User: The target is the cold shock-like protein CspA: MTTGVVKWFNLQKGYGFIQRSDKPNNDVFVHISALQEAGIHILNEGDKVSFDLSESKGKISATNLKLLNN
The starting design is an antibody Fv: VH: QVQLVQSGGEVKKPGASVKVSCKASGYTFDDYFISWVRQAPGQGLEWMGWIIVGYGETNYEQKFQGRVTMTTDTSTGTAYMELRSLTSDDTAVYYCARGGKPGSKEGPGQGMEVWGQGTTVTVSS VL: DIQLTQSPDSLAVSLGERATINCKSSQSLLDSDVGKNGLAWYQQKPGQPPKLLIYWASTRASGVPDRFSGSGSGTDFTLTISSLQAEDVAVYYCQQALSAPATFGGGTKVDIK

This is the structural model for those sequences.
């Protein structure tokens, strides 16, 4: 389980990136399907989230996404 | 140089499936979008969907949802588009095209700079 | 879904004269994250794949001659060929790249008068 801050998410394009709290120079890809699975309608820049990492061939994606309260 | 080379033309019967391949070379395959666009005889261009290569995520045009599957094999640098339950309305030239980089906010809007040569799929009874 | 309407459907222009093609979007194509309009233009000649001419509404793609220019913002966009050449006879398409599905306009056929 990793935490981070939404860097940007574009609903029209269906994806975005999260800046990791533990590795802030190593952004994590998030696809709209991860939001749908979590019951999240939208992510906004600056939203705090928790997630698991899924890695395939050097590409890192967020799964098991949860919005965190401020 | 950068190029996309597609599989050869196919003739199919209604109800069959077709799987078109698109072999990329000359660039880092995992860093870009691949879009699929088709063009029926005498008609305009129709966007079918894209795959965010490296991440494997897809977005399909609603009319193809449930009938199309876009995949990649990153070890060979090859994209695939499979269209199922074919009808005569699916007769077209099918193109793959490389878009921009998903890691950049500007990437999606850079358009499709590299195109495959096209694959003619004919569906006839 | 964003609809794109091109006009005219076809036009004939004398060699060396200006050709103007319009593309109208059902909603604004301004990408607020980028500050640019997500509109591209393509040229397609018979038996060939499309060729990218313009992206982000006004940025010319690499290797595209200076006579091709894109302009406009919001919902109204224009492709201009300042001095039509024989090799410019083609069908031209606009495409919105703001959102999926990345819809195309219906095309404009350009011929020499």
């Amino acid at each position: 389980m990793t935490t981070g801050v939404v860097k940007w998410f574009n609903l029209q394009k269906g994806y975005g990136f999260i800046q990791r709290s533990d590795k802030p120079n190593n952004d994590v890809f998030v696809h709209i399907s991860a939001l749908q699975e979590a019951g999240i309608h939208i992510l906004n820049e600056g939203d705090k989230v928790s997630f698991d990492l899924s890695e395939s061939k050097g590409k890192i994606s967020a799964t098991n996404l949860k919005l965190l309260n401020n | 140089q950068v190029q996309l080379v597609q599989s050869g033309g196919e003739v199919k019967k209604p109800g069959a499936s077709v799987k078109v391949s698109c072999k990329a070379s000359g660039y880092t395959f995992d860093d870009y979008f691949i879009s699929w666009v088709r063009q029926a005889p005498g008609q305009g261009l129709e966007w079918m969907g894209w795959i965010i290569v490296g991440y494997g995520e897809t977005n399909y045009e609603q009319k193809f949802q449930g009938r199309v599957t876009m995949t990649t094999d990153t070890s060979t640098g090859t994209a695939y588009m499979e269209l199922r339950s074919l009808t005569s309305d699916d007769t077209a030239v099918y193109y793959c095209a490389r878009g921009g980089k998903p890691g950049s906010k500007e990437g999606p809007g850079q358009g499709m700079e590299v195109w495959g040569q096209g694959t003619t799929v004919t569906v006839s009874s | 879904d964003i609809q794109l309407t091109q006009s005219p459907d076809s036009l004939a222009v004398s060699l060396g004269e200006r050709a103007t093609i319009n593309c109208k979007s059902s909603q604004s194509l301004l990408d607020s994250d980028v500050g640019k309009n997500g509109l591209a233009w393509y040229q397609q000649k018979p038996g060939q794949p499309p060729k990218l001419l313009i992206y982000w509404a006004s940025t010319r793609a690499s290797g595209v001659p200076d006579r091709f220019s894109g302009s406009g913002s919001g919902t109204d966009f224009t492709l201009t060929i300042s001095s039509l050449q024989a090799e410019d006879v083609a069908v031209y398409y606009c495409q919105q790249a703001l959102s999926a599905p990345a819809t195309f306009g219906g095309g404009t056929k350009v011929d020499i008068k």
How does it sit?

Expert: I number each chain sequentially, marking heavy-chain residues H: and light-chain residues L:, with target residues unprefixed. All structures and binding changes here are computed, and none is confirmed by measurement.

The heavy chain covers aromatic residues on the target's strands. H:Phe33, H:Ile52, H:Pro102 and H:Pro108 surround Tyr15, while H:Ile52, H:Tyr55 and H:Glu57 meet Phe29. Salt bridges join H:Asp31 to Lys59 and L:Asp31 to Lys13, and CDR-L3 rests against Gln12.

User: What does H:p.Tyr55Met + H:p.Pro108Ala + L:p.Asp31Asn do?

Expert: H:Tyr55 lies against Phe29 and Lys59, H:Pro108 against Lys13 and Tyr15, and L:Asp31 pairs with Lys13. The result is a predicted loss. No reliable pose emerges, so the cause is unclear, though two rings and a charge disappear together.

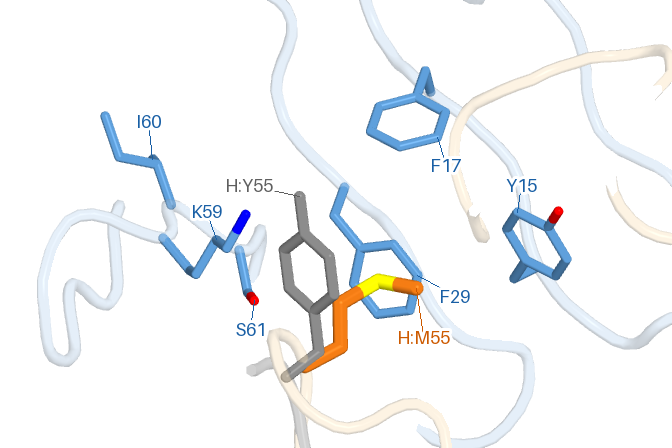
H:p.Tyr55Met overlaid on the earlier pose near Phe29 and Lys59, with the old side chain gray, the new one orange and target residues blue. These views use one predicted model apiece and draw its polar contacts as dashes; only those that persist from model to model count as bonds in the text.

User: And H:p.Gly54Leu + H:p.Asn59Trp + H:p.Pro108Ser?

Expert: H:Gly54 grazes Ser56 and Lys59, H:Asn59 grazes Lys13 and His31, and H:Pro108 meets Lys13 and Tyr15. This variant comes out behind in the prediction. Its placement is uncertain, so crowding by the two larger side chains is only a guess.

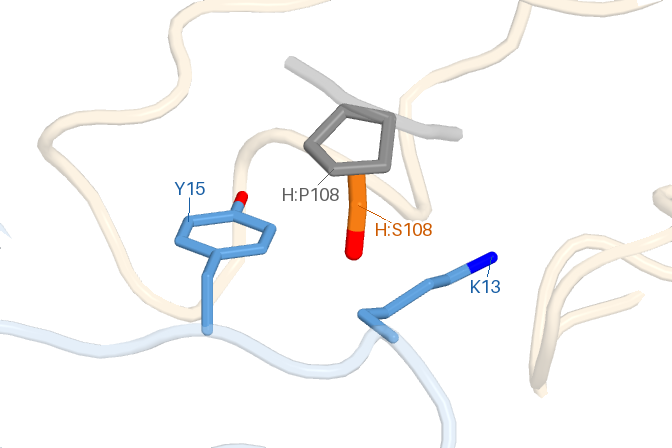
H:p.Pro108Ser beside Lys13 and Tyr15.

User: What about H:p.Ile52Asn + L:p.Asp31Ser?

Expert: H:Ile52 spans Tyr15 and Phe29, and L:Asp31 makes the Lys13 salt bridge. The pair is less likely to bind, by the model, and again has no dependable pose. A polar amide may suit those rings poorly, but the lost charge could also matter.

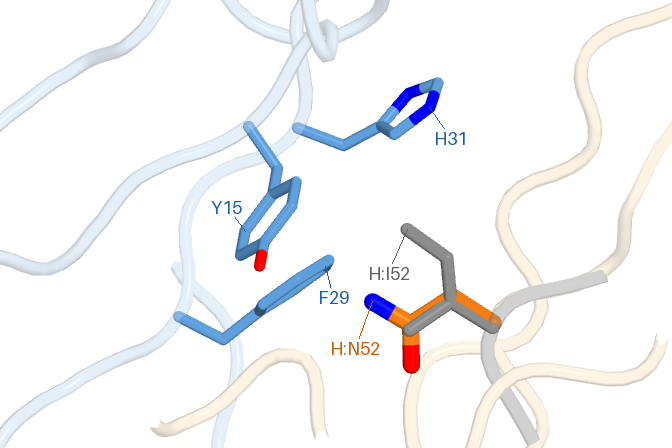
H:p.Ile52Asn overlaid on the earlier pose near Tyr15 and Phe29.

User: How does H:p.Gly103Ser + L:p.Asp33Thr fare?

Expert: H:Gly103 only brushes Trp8 and Phe17, and L:Asp33 brushes Asn10. This is a predicted gain and becomes the working design. H:Ser103 now packs against Phe17, L:Thr33 lightly touches Trp8, Phe9 and Asn10, and L:Asp31 gains a hydrogen bond to Asn10. Filling a small gap could help, as could removing a charge beside aromatic rings.

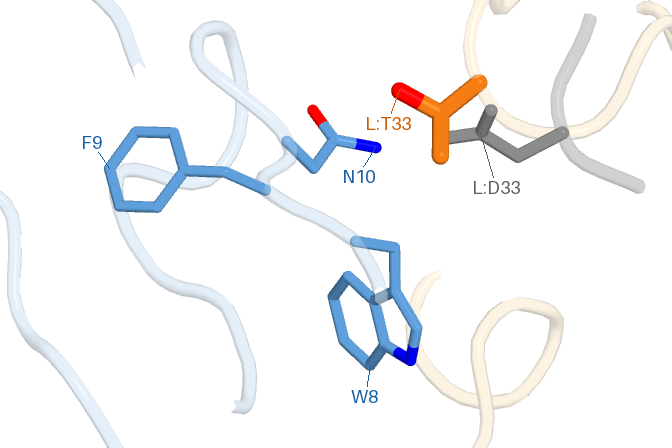
L:p.Asp33Thr beside Trp8, Phe9 and Asn10.

User: What happens with H:p.Asp30Asn + H:p.Gly54Asn?

Expert: H:Asp30 has a backbone hydrogen bond with Lys59, and H:Gly54 skims Ser56 and Lys59. The prediction puts this pair behind. H:Asn30 holds no stable contact, H:Asn54 just reaches Lys59, and the H:Asp31 salt bridge disappears. A looser hold on that lysine is the likely cost.

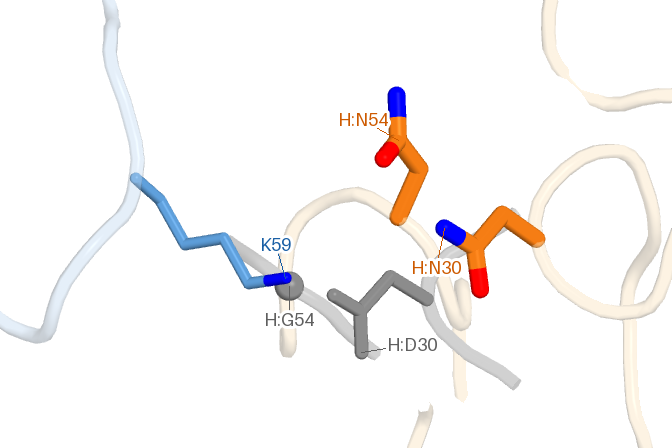
H:p.Asp30Asn + H:p.Gly54Asn around Lys59.

User: And H:p.Glu57Phe alone?

Expert: H:Glu57 lies against Phe29 and His31 and hydrogen-bonds to the histidine. The mutant is more likely to bind, by the model, and is carried forward. H:Phe57 keeps both neighbours without the hydrogen bond. A ring probably suits this aromatic patch better than a carboxylate, which is costly to shield from water.

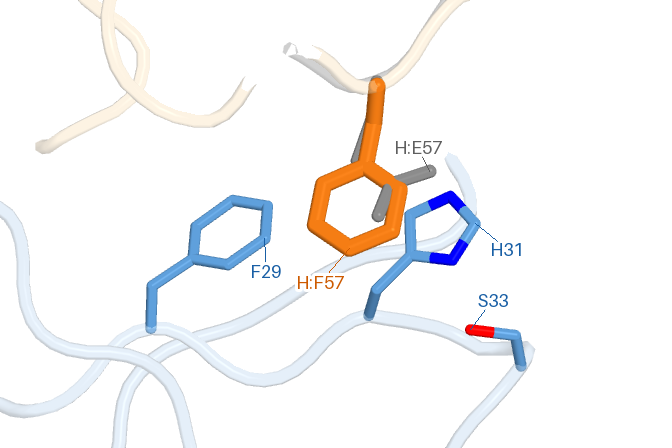
H:p.Glu57Phe beside Phe29 and His31.

User: What comes of H:p.Pro102Val + L:p.Thr33Leu + L:p.Leu98Tyr?

Expert: H:Pro102 packs against Tyr15 and has a backbone hydrogen bond with it. L:Thr33 by now rests on Asn10, and L:Leu98 meets Gln12, with a backbone hydrogen bond to Lys13. The trio comes out ahead in the prediction and becomes the working design.

H:Val102 keeps the Tyr15 contacts and adds Phe17 and Phe29, L:Leu33 adds Trp8, and L:Tyr98 retains only Gln12. H:Pro108 gains a backbone hydrogen bond to Lys13, while L:Asp31 loses its bond to Asn10. Wider nonpolar coverage of the rings plausibly helps, though no single mutation can be credited.

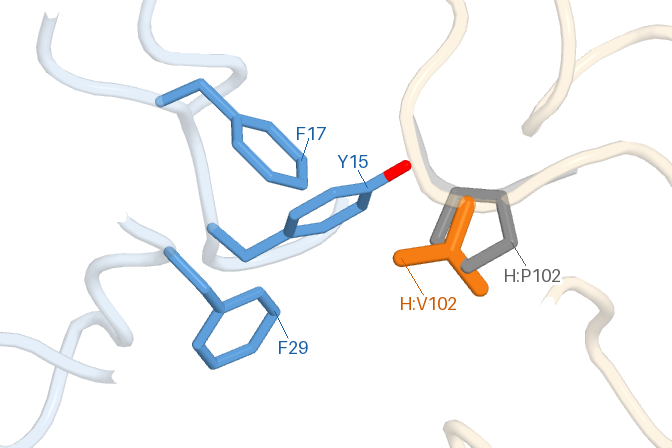
H:p.Pro102Val among Tyr15, Phe17 and Phe29.

User: How about H:p.Phe33Ile + H:p.Tyr55Glu + L:p.Tyr98Phe?

Expert: H:Phe33 sits on Tyr15, H:Tyr55 on Phe29 and Lys59, and L:Tyr98 on Gln12. The predicted loss is large. H:Ile33 scarcely reaches Tyr15, while H:Glu55 and L:Phe98 keep their neighbours. Thinner packing on Tyr15 and a charge against Phe29 are both plausible causes.

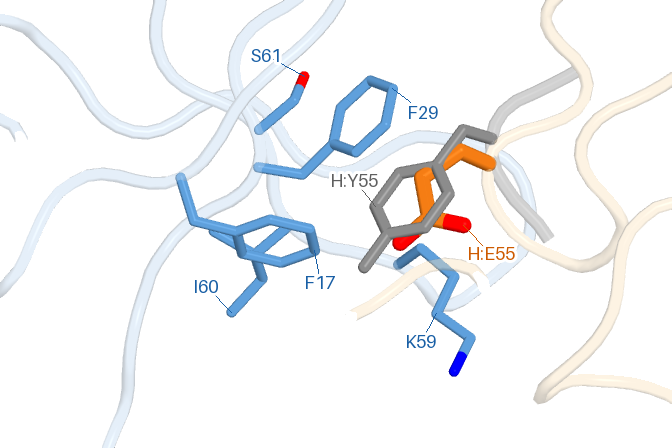
H:p.Tyr55Glu near Phe29 and Lys59.

User: What does H:p.Ile52Ala + H:p.Pro108Ala + L:p.Asp31Gly give?

Expert: H:Ile52 bridges Tyr15 and Phe29, H:Pro108 meets Lys13 and Tyr15, and L:Asp31 now only grazes Asn10. By the model, this variant is less likely to bind. H:Ala108 keeps the proline's contacts, but H:Ala52 just skims Phe29 and L:Gly31 has no lasting partner. H:Val102 loses Tyr15, and H:Asp30 stops packing against Lys59. New contacts with Phe17, His31 and Gln12 apparently cannot offset the thinner cover on Tyr15.

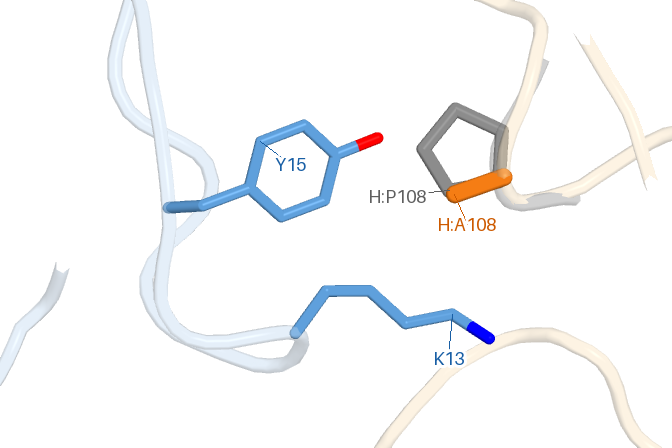
H:p.Pro108Ala beside Lys13 and Tyr15.

User: What about H:p.Tyr55Met on its own?

Expert: H:Tyr55 still lies against Phe29 and Lys59. The mutant comes out far behind in the prediction. H:Met55 touches both residues, but the H:Asp31 salt bridge is gone. The flat, rigid ring may cover Phe29 and position Lys59 in a way a flexible chain cannot.

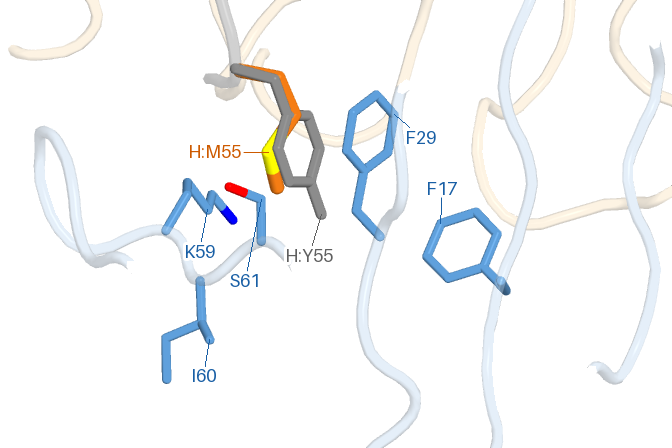
H:p.Tyr55Met near Phe29 and Lys59.

User: And H:p.Gly54Glu + H:p.Tyr55Arg + H:p.Val102Ile?

Expert: H:Gly54 brushes Ser56 and Lys59, H:Tyr55 meets Phe29 and Lys59, and H:Val102 contacts Tyr15, Phe17 and Phe29. This round brings a large predicted loss. H:Glu54 packs against Lys59, and H:Arg55 keeps its neighbours while adding hydrogen bonds to Ser61 and the Ile60 backbone. H:Ile102 retains only Tyr15. The added polar bonds seem a poor trade for the tyrosine ring and the valine's fit.

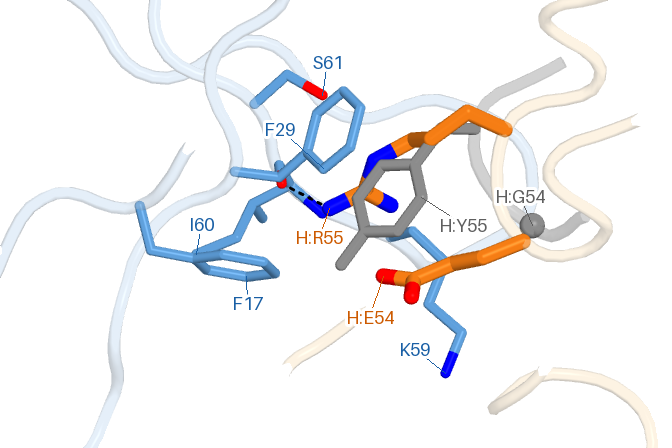
H:p.Gly54Glu + H:p.Tyr55Arg near Phe29, Lys59, Ile60 and Ser61.

User: What does H:p.Pro108Val change?

Expert: H:Pro108 touches Lys13 and Tyr15, with a backbone hydrogen bond to the lysine. The prediction is about level, so the working design stays. H:Val108 keeps only the Lys13 packing and L:Leu33 leaves Trp8, while L:Ala100 gains a backbone hydrogen bond with Gln12. These shifts may roughly cancel.

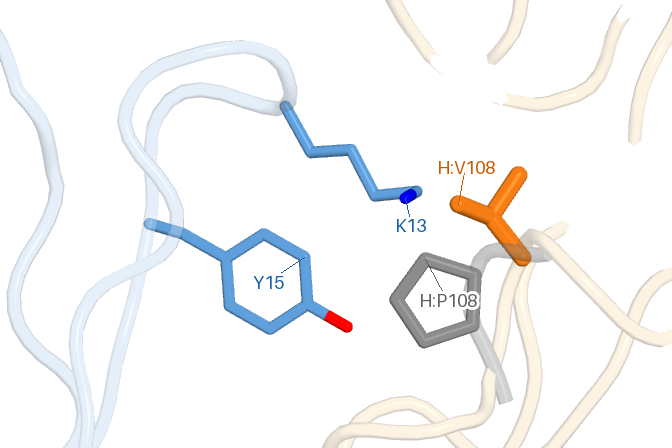
H:p.Pro108Val beside Lys13 and Tyr15.

User: How does L:p.Leu33Phe do?

Expert: L:Leu33 rests on Trp8 and Asn10. Phenylalanine here gives a predicted loss. It keeps both contacts and adds Phe9, so the contacts do not explain the result. The larger, stiffer side chain may fit awkwardly.

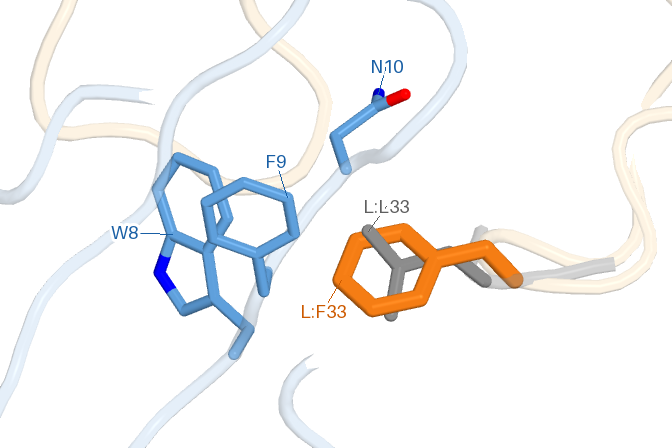
L:p.Leu33Phe beside Trp8, Phe9 and Asn10.

User: And H:p.Lys105Arg?

Expert: H:Lys105 lies along Trp8. Predicted binding is essentially unchanged, and the lysine stays. H:Arg105 keeps Trp8 and adds a salt bridge with Glu45 and a hydrogen bond to the Lys7 backbone, while L:Leu33 loses Trp8. The new bonds may do little more than replace bonds to water.

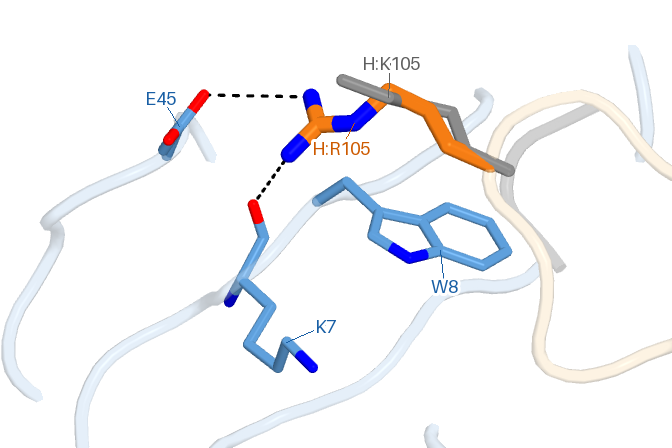
H:p.Lys105Arg near Lys7, Trp8 and Glu45.

User: What about H:p.Gly54Asn + L:p.Ser99Lys?

Expert: H:Gly54 lightly touches Ser56 and Lys59, and L:Ser99 sits against Gln12. The pair comes out behind in the prediction. L:Lys99 keeps Gln12 and H:Asn54 packs against Lys59, but H:Asp30 loses its packing there and H:Asp31 its salt bridge. That bridge also vanishes in the earlier round with H:Asn54, suggesting that the asparagine disturbs Lys59, though it is never tested alone.

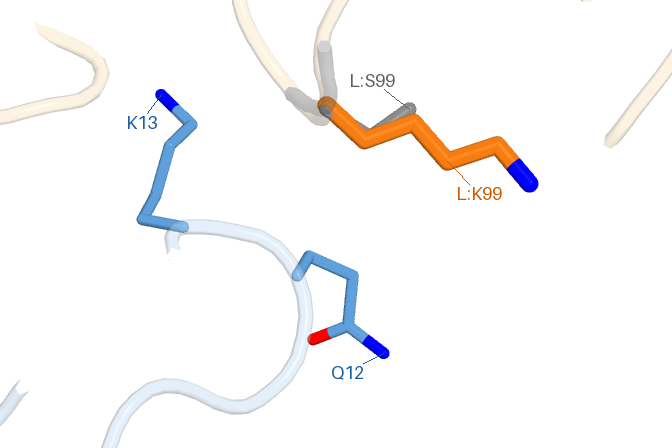
L:p.Ser99Lys beside Gln12 and Lys13.

User: Which design is best overall?

Expert: It is the working design from round seven, carrying H:p.Glu57Phe + H:p.Pro102Val + H:p.Gly103Ser + L:p.Asp33Leu + L:p.Leu98Tyr. It shows a large predicted gain over the start, with a confidently modelled interface.

Its sequence is: VH: QVQLVQSGGEVKKPGASVKVSCKASGYTFDDYFISWVRQAPGQGLEWMGWIIVGYGFTNYEQKFQGRVTMTTDTSTGTAYMELRSLTSDDTAVYYCARGGKVSSKEGPGQGMEVWGQGTTVTVSS VL: DIQLTQSPDSLAVSLGERATINCKSSQSLLDSLVGKNGLAWYQQKPGQPPKLLIYWASTRASGVPDRFSGSGSGTDFTLTISSLQAEDVAVYYCQQAYSAPATFGGGTKVDIK

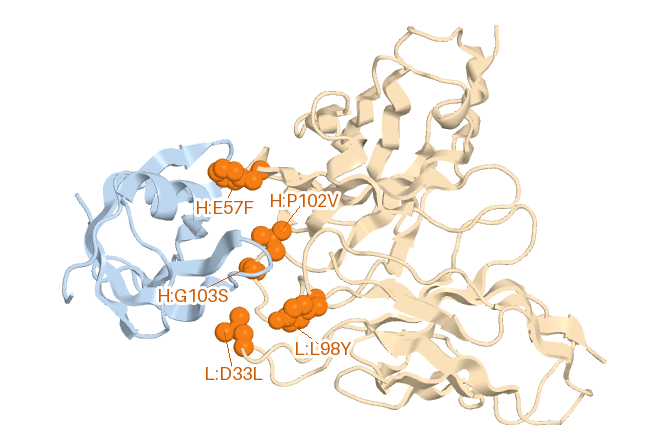
The whole final complex, with the target pale blue, the binder pale orange and side chains that differ from the start as orange spheres.

User: What does this target want from a binder?

Expert: The predictions favor close, largely nonpolar cover over Tyr15, Phe17, Phe29 and His31. The clearest evidence is for aromatic rings at H:Tyr55 and H:Phe57, both positions tested singly. Combined mutations also point to the ring of H:Phe33, the branched H:Ile52 and H:Val102, and a small H:Ser103 against Phe17.

Around that core, they favor H:Asp30 and H:Asp31 holding Lys59, with H:Gly54 left small, and leucine over phenylalanine at L:33 beside Trp8. CDR-L3 covers Gln12, while H:105 accepts lysine or arginine and H:108 proline or valine.

They argue against replacing the H:Tyr55 ring, shrinking the residues around Tyr15, putting carboxylates against Phe29 or disturbing the Lys59 salt bridge. Extra contacts or hydrogen bonds do not by themselves bring a predicted gain.